Engineer: The target is an OB domain-containing protein from Bowdeniella: MATSTQHGLPIAEVHPRMRARVAGRVSAVTYRPESRNPQLRARLTDSSGSLDLVFHGRREIAGITPGRHLIATGTVYEENGDIVIFDPEYRLLPSGSLDL

The starting binder is a nanobody: QVQLQESGGGLVQPGGSLRLSCIASGRTSSLTMVGWFRQVPGKERTFVSGISWRGGSEYYVNSVKGRFTISRDRAKNTVYLQMNSLKPEDTAVYYCAARDPANRKSYWGQGTQVTVSS

This is the structural model for those sequences.
């Protein structure tokens, strides 16, 4: 069985210290109002796994809500053993446009 | 822990073929995906192809679809990348990588050089 990665690599293939393009559905959005570095976090999920997109200095971003499909690109970091992309470039997609 | 060892790289002319192998040893039962990445000097590693350890789902970037085939041999704990119709832009160090999400660990091989030139 072969799957095209036209929109990016599977999230389960993401490793720290690489630049990656990933696609998926936002499954959760949380805001962390840390005094030094407040963060908006969006959990991006595909059929292989999940990772967090972390945006600094924003309480909300129009269109980044649970259920939204999007493509994100950026450098992958490890935060407490978890895989994150900080301040990614992103493009919002219509619902159902990804093969998830 | 898991150890990954690549082999099969070399020098080949454009249009030629190579078969890379990645042998996984150690505690491999919790691995989910095995993937091939490549790196050109001065650039970051990029994903090439991957395969689900259990289910066998195969993934390819567009630039290699139809030319590269990933497969696994469960009895040998080995993942293969058959590389056909090689082009100079495929020249890179190829790395095998695996993620163990239960232990939050990433494993990388040491790399094997693939050089495609006339």
């Amino acid at each position: 069985m072969a799957t095209s990665t036209q929109h990016g690599l599977p999230i389960a293939e993401v490793h720290p210290r690489m630049r990656a393009r990933v696609a998926g559905r936002v499954s959760a959005v949380t805001y962390r109002p840390e005094s030094r570095n407040p963060q908006l976090r969006a959990r991006l999920t595909d059929s292989s796994g999940s990772l967090d997109l972390v945006f600094h200095g924003r309480r909300e971003i129009a269109g980044i809500t649970p259920g939204r499909h999007l493509i994100a690109t950026g450098t992958v970091y490890e935060e407490n053993g978890d895989i994150v992309i900080f301040d990614p470039e992103y493009r919002l997609l219509p619902s159902g446009s990804l093969d998830l | 822990q898991v150890q990954l060892q690549e082999s099969g790289g070399g020098l080949v002319q454009p249009g030629g073929s190579l078969r890379l192998s990645c042998i996984a040893s150690g505690r491999t039962s919790s691995l989910t995906m095995v993937g091939w990445f490549r790196q050109v000097p001065g650039k970051e590693r990029t994903f090439v192809s991957g395969i689900s350890w259990r289910g066998g789902s195969e993934y390819y970037v567009n630039s290699v679809k139809g030319r590269f085939t990933i497969s696994r041999d469960r009895a040998k704990n080995t993942v293969y990348l058959q590389m056909n119709s090689l082009k100079p832009e495929d020249t890179a160090v190829y790395y095998c990588a695996a993620r163990d999400p239960a232990n939050r660990k990433s494993y990388w091989g040491q790399g094997t050089q693939v050089t495609v030139s006339s």

Numbering each chain sequentially, where do they meet?

Analyst: Mainly along the target's stretch from Leu9 to Met18. Binder Met33 and Phe47 lie against target Pro10 and Glu13, while binder Phe37, Ala97, Ser106 and Trp108 surround target His15. Binder Arg99 and Arg104 reach the target's turn around Gly81. All structures and binding effects here are computed, not measured.

Engineer: Would a binder with methionine 33 to phenylalanine, glycine 50 to arginine, serine 57 to aspartate and tyrosine 59 to threonine outcompete the original?

Analyst: No, it is predicted to lose badly, with no reliable pose. Met33 and Tyr59 both originally touch target Pro10, while Gly50 and Ser57 only graze the target. Arginine may crowd the interface, but no mutation is isolated.

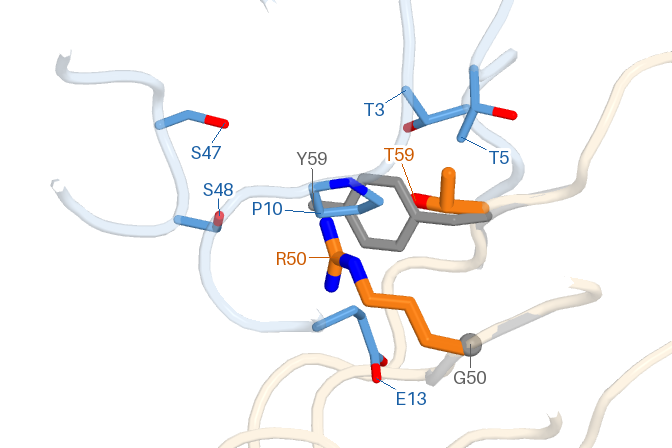
Tyrosine 59 to threonine and glycine 50 to arginine on the earlier pose near target Pro10 and Glu13, with old side chains gray, new ones orange and target residues blue. Here and below, any dashes link polar atoms that lie close in one sampled model; the discussion ignores those that don't recur across predictions.

Engineer: What does alanine 97 to tyrosine do to affinity?

Analyst: It lowers predicted affinity sharply, leaving the docking uncertain. This CDR3 alanine sits against target His15, probably with too little room for a ring.

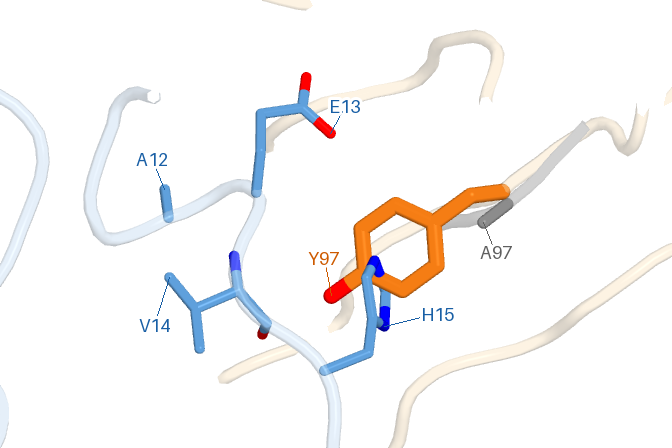
Alanine 97 to tyrosine on the earlier pose, beside target Val14 and His15.

Engineer: Is binding gained or reduced with methionine 33 to lysine?

Analyst: Greatly reduced in the prediction, with no dependable pose. This CDR1 methionine covers target Pro10, Ala12 and Glu13. Burying a charge there may cost more than attraction to the glutamate repays.

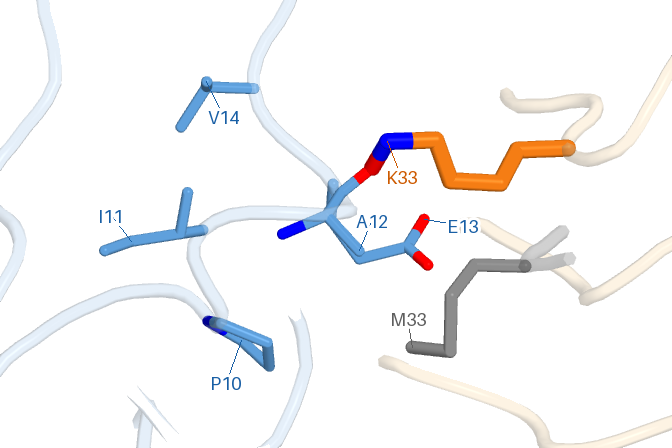
Methionine 33 to lysine, near target Pro10, Ala12 and Glu13.

Engineer: How would arginine 104 to phenylalanine change the interaction?

Analyst: It is expected to weaken it severely, and no convincing complex emerges. The CDR3 arginine rests on target Gly81 and forms a salt bridge with Asp82, which an uncharged ring cannot replace.

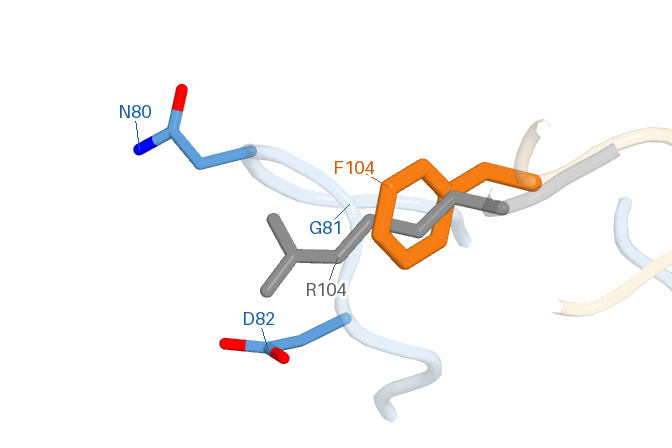
Arginine 104 to phenylalanine, by target Asn80, Gly81 and Asp82.

Engineer: Does glycine 55 to serine strengthen or weaken the complex?

Analyst: It strengthens the modelled complex greatly and becomes the current lead. Neither residue makes steady target contact, so the effect seems indirect, perhaps through a less flexible CDR2. The pose shifts: binder Thr32 gains a hydrogen bond to the backbone of target Ala12, and Met33 reaches target His15. Binder Phe47 leaves target Leu9 and Glu13, and Tyr59 leaves target Pro10.

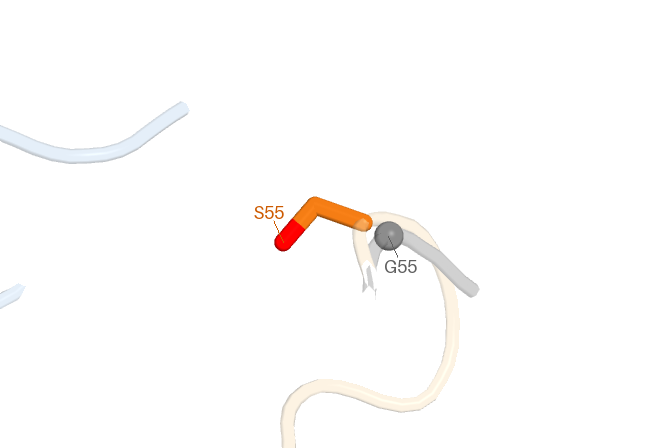
Glycine 55 to serine, with the old binder laid onto the new pose and no target residue close enough to draw.

Engineer: With serine 106 to tryptophan and tyrosine 107 to lysine, would the binder lose grip?

Analyst: Yes, its predicted grip loosens drastically, and its placement becomes unclear. In the current lead, Ser106 nestles against target His15 and Pro16, and Tyr107's backbone hydrogen-bonds to that histidine. Extra bulk or charge could disturb this close approach.

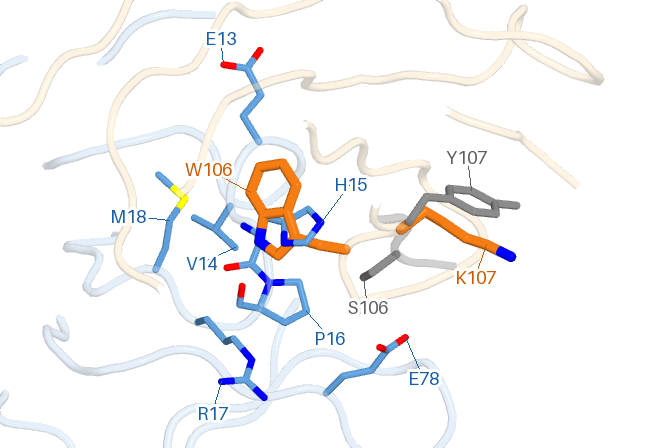
Serine 106 to tryptophan and tyrosine 107 to lysine on the earlier pose, near target His15 and Pro16.

Engineer: Would serine 52 to glycine with serine 57 to asparagine outcompete the current lead?

Analyst: Yes, plausibly: it is predicted to bind better and takes over as the current lead. Position 52 gives up its hydrogen bond to target Glu13, but binder Ser55 gains one. Asn57 brushes target Pro10 and Glu13, where serine had no steady contact, and binder Tyr59 reaches target Thr3. CDR2 may hold the glutamate better this way, though the mutations' shares are unknown.

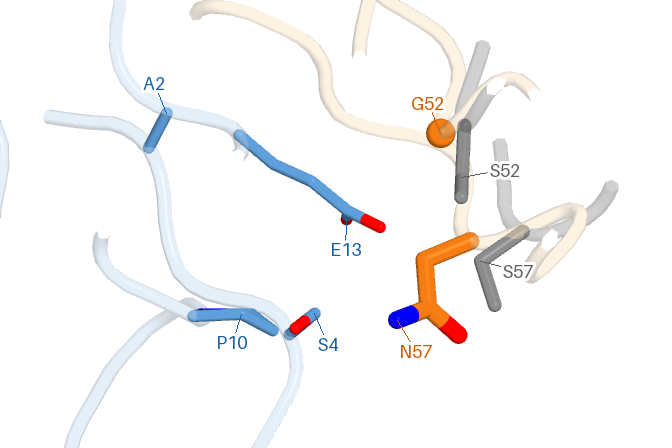
Serine 52 to glycine and serine 57 to asparagine, near target Pro10 and Glu13.

Engineer: What do serine 55 to aspartate, tyrosine 59 to phenylalanine, alanine 97 to valine and alanine 98 to aspartate do to affinity?

Analyst: Predicted affinity falls steeply, with no trustworthy pose. Ser55 and Tyr59 both hydrogen-bond to target Glu13; aspartate could repel it, and phenylalanine lacks the hydroxyl. Ala97 and Ala98's backbone meet target His15, so both patches may suffer.

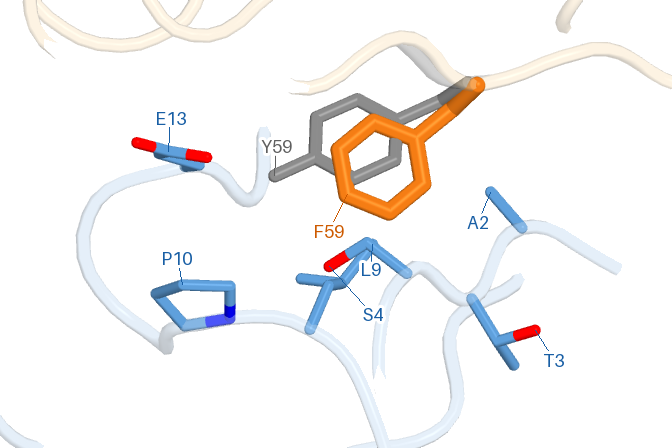
Tyrosine 59 to phenylalanine on the earlier pose, among target Thr3, Leu9 and Glu13.

Engineer: Is binding gained or reduced with methionine 33 to phenylalanine, glycine 52 to serine, glutamate 58 to threonine and lysine 105 to arginine?

Analyst: Reduced, as modelled. Phe33 keeps methionine's contacts with target Glu13 and His15 and adds Met18. Ser52 regains its bond to target Glu13 while Ser55 loses its own, suggesting the serines compete. Positions 58 and 105 make no steady contact either way, and the cause stays unresolved.

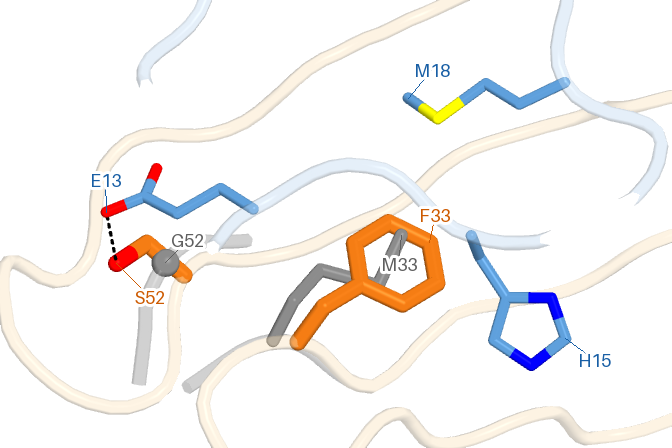
Methionine 33 to phenylalanine and glycine 52 to serine, by target Glu13, His15 and Met18.

Engineer: How would threonine 32 to lysine and glycine 52 to histidine change the interaction?

Analyst: They are predicted to weaken it greatly. Thr32's hydrogen bond to target Ala12 disappears, and neither new residue holds the target. The pose moves, sliding binder Met33 from target His15 toward Pro10, and binder Phe37 and Phe47 lose target Arg17 and Met18 respectively. The larger side chains may not fit the lead's pose.

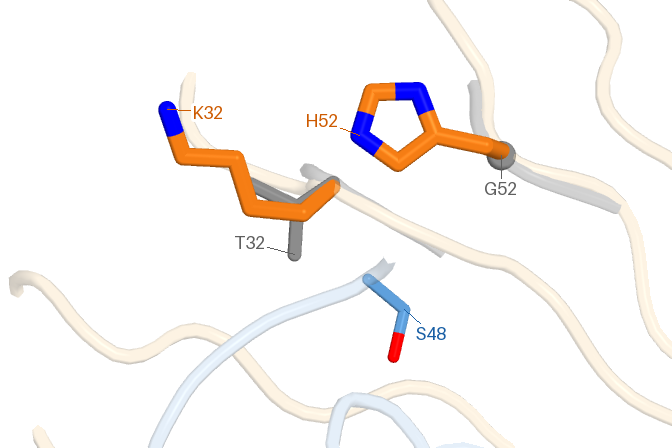
Threonine 32 to lysine and glycine 52 to histidine, with the old binder laid onto the new pose, near target Ser48.

Engineer: Do methionine 33 to glutamate and tyrosine 107 to threonine strengthen or weaken the complex?

Analyst: They weaken it markedly in the prediction, leaving no credible pose. Glutamate replaces methionine's nonpolar contact with a like charge beside target Glu13. Tyr107 bonds to target His15 through its backbone, so that mutation's part is less clear.

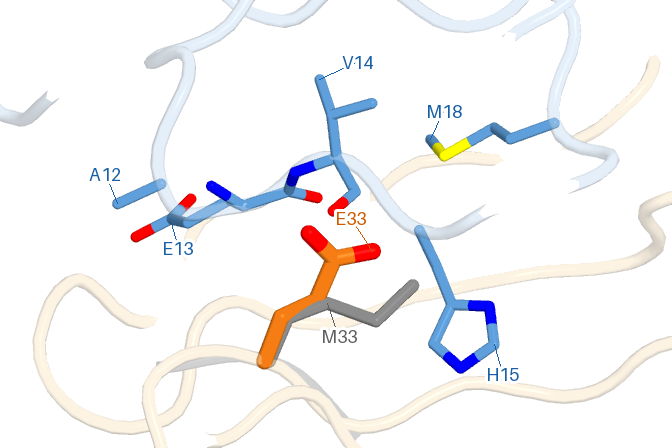
Methionine 33 to glutamate on the earlier pose, beside target Glu13 and His15.

Engineer: With arginine 104 to lysine and serine 106 to glycine, would the binder lose grip?

Analyst: Yes, its computed grip loosens. Lysine keeps the salt bridge to target Asp82 but loses arginine's hydrogen bond to the backbone of target Asn80. Glycine gives up contact with target His15 and Pro16. New bonds from binder Arg99 to the target's backbone apparently don't compensate.

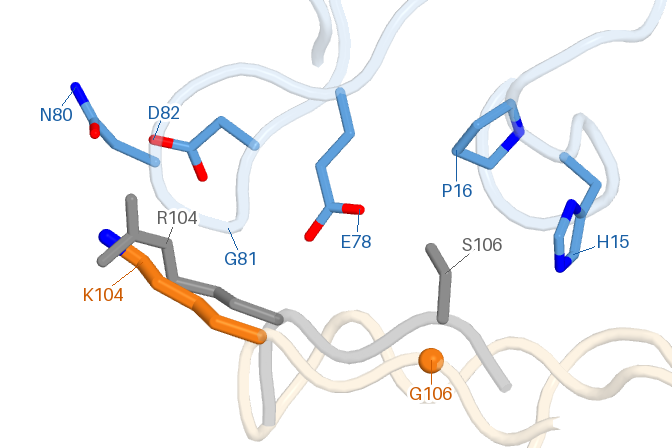
Arginine 104 to lysine and serine 106 to glycine, near target His15, Pro16, Asn80 and Asp82.

Engineer: Would tyrosine 59 to histidine, alanine 97 to serine, proline 101 to valine and serine 106 to glutamate outcompete the current lead?

Analyst: No, that variant is expected to lose. His59 still bonds to target Glu13 but trades Thr3 and Ser4 for Met18. Ser97 gains a hydrogen bond to target His15 as binder Ala98's backbone loses one, so the added polarity may buy nothing. Val101 and Glu106 keep their predecessors' contacts.

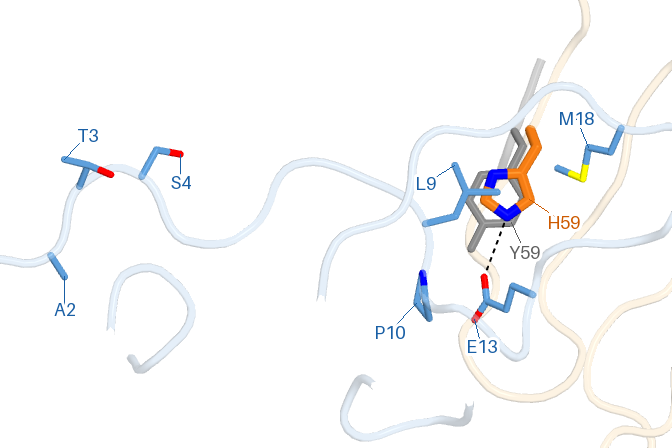
Tyrosine 59 to histidine, among target Leu9, Glu13 and Met18.

Engineer: What do serine 55 to aspartate and proline 101 to leucine do to affinity?

Analyst: They lower it substantially, as predicted. Asp55 loses serine's bond to target Glu13, plausibly through repulsion, and Leu101 only skims target Ala12, where proline sat firmly. The pose shifts, and binder Thr32 and Met33 lose target Ala12 and His15 respectively.

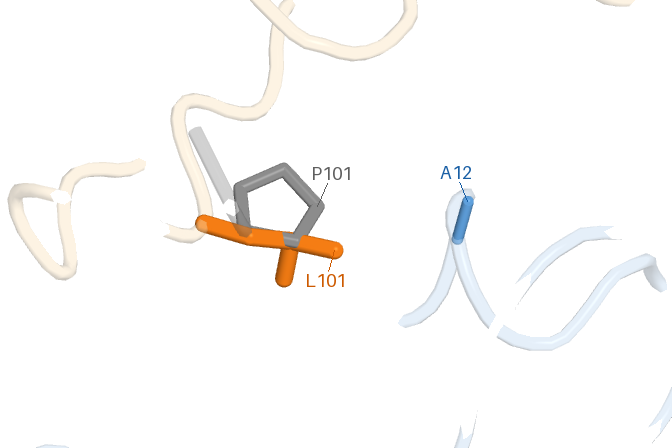
Proline 101 to leucine, beside target Ala12.

Engineer: Is binding gained or reduced with methionine 33 to threonine, serine 55 to lysine, alanine 98 to asparagine and proline 101 to arginine?

Analyst: Much reduced in the model. Lys55 fails to engage target Glu13 despite its opposite charge. Thr33, Asn98 and Arg101 make only glancing contacts, replacing firmer ones with target Glu13, His15 and Ala12. The binder shifts, and its Thr32 lets go too.

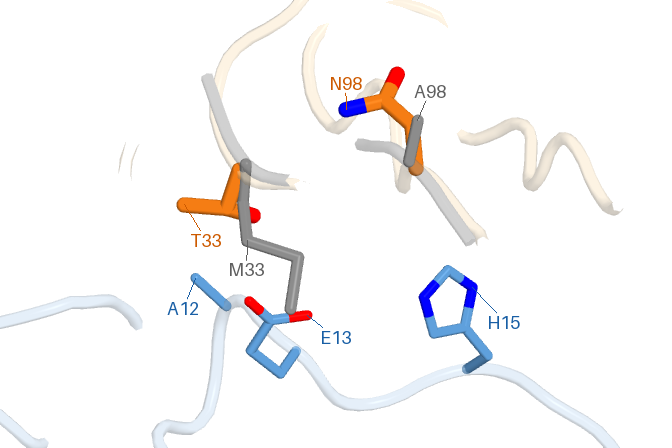
Methionine 33 to threonine and alanine 98 to asparagine, with the old binder laid onto the new pose, near target Ala12, Glu13 and His15.

Engineer: How would methionine 33 to phenylalanine, valine 34 to methionine, glutamate 58 to leucine and tyrosine 59 to isoleucine change the interaction?

Analyst: They are predicted to strengthen it, making this the current lead. Phe33 again adds target Met18. Ile59 gives up tyrosine's bond to target Glu13 and rests on Ala2 and Leu9. Leu58 newly grazes target Thr3 and Ser4, while position 34 stays out of contact. Nonpolar packing may help, but Phe33 also appears in losing variants and cannot take sole credit.

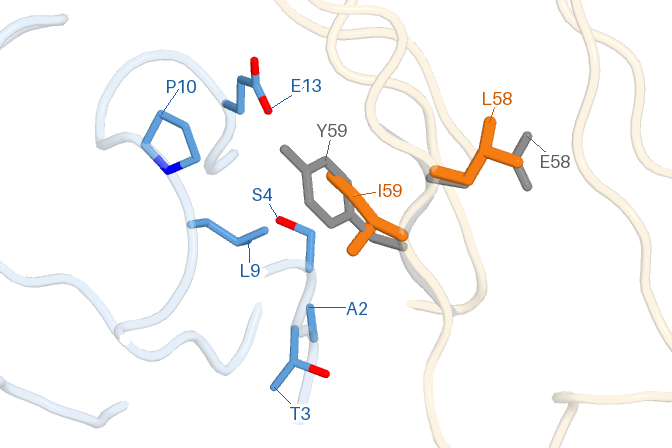
Tyrosine 59 to isoleucine and glutamate 58 to leucine, near target Ala2, Thr3, Ser4 and Leu9.

Engineer: Do threonine 32 to tyrosine and phenylalanine 33 to tyrosine strengthen or weaken the complex?

Analyst: They weaken the modelled complex greatly. Tyr32 still touches target Ala12 but loses threonine's hydrogen bond to its backbone. Tyr33 keeps phenylalanine's contacts, though its hydroxyl may be awkward to bury. Either could be responsible.

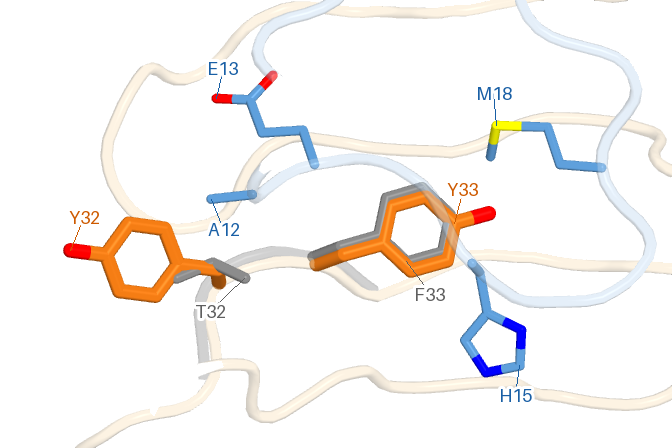
Threonine 32 to tyrosine and phenylalanine 33 to tyrosine, by target Ala12, Glu13, His15 and Met18.

Engineer: Which design is best overall?

Analyst: The one carrying Phe33, Met34, Gly52, Ser55, Asn57, Leu58 and Ile59, confidently placed and predicted to bind far better than the start: QVQLQESGGGLVQPGGSLRLSCIASGRTSSLTFMGWFRQVPGKERTFVSGIGWRSGNLIYVNSVKGRFTISRDRAKNTVYLQMNSLKPEDTAVYYCAARDPANRKSYWGQGTQVTVSS

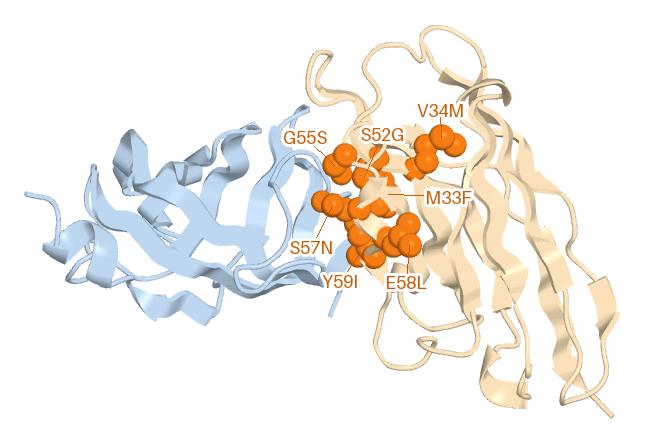
The final complex, target pale blue and binder pale orange, with changed side chains as orange spheres.

Engineer: What does this target want from a binder?

Analyst: The predictions favor neutral hydrogen-bonding partners, Ser55 and Asn57, for target Glu13, with glycine at binder position 52. They favor Thr32 and Pro101 against target Ala12, and nonpolar side chains at 33 and 59 to cover target Met18 and Leu9. Around target His15, they favor small residues at 97 and 106, backbone bonds from 98 and 107, and framework Phe37 and Trp108. Binder Arg104, Arg99 and Glu44 supply salt bridges to target Asp82, Glu78 and Arg17 respectively.

They disfavor charge at 33, a ring at 97 and phenylalanine at 104. Charge at 55 and bulk at 32 or 106 also look risky, though those appear only alongside other mutations.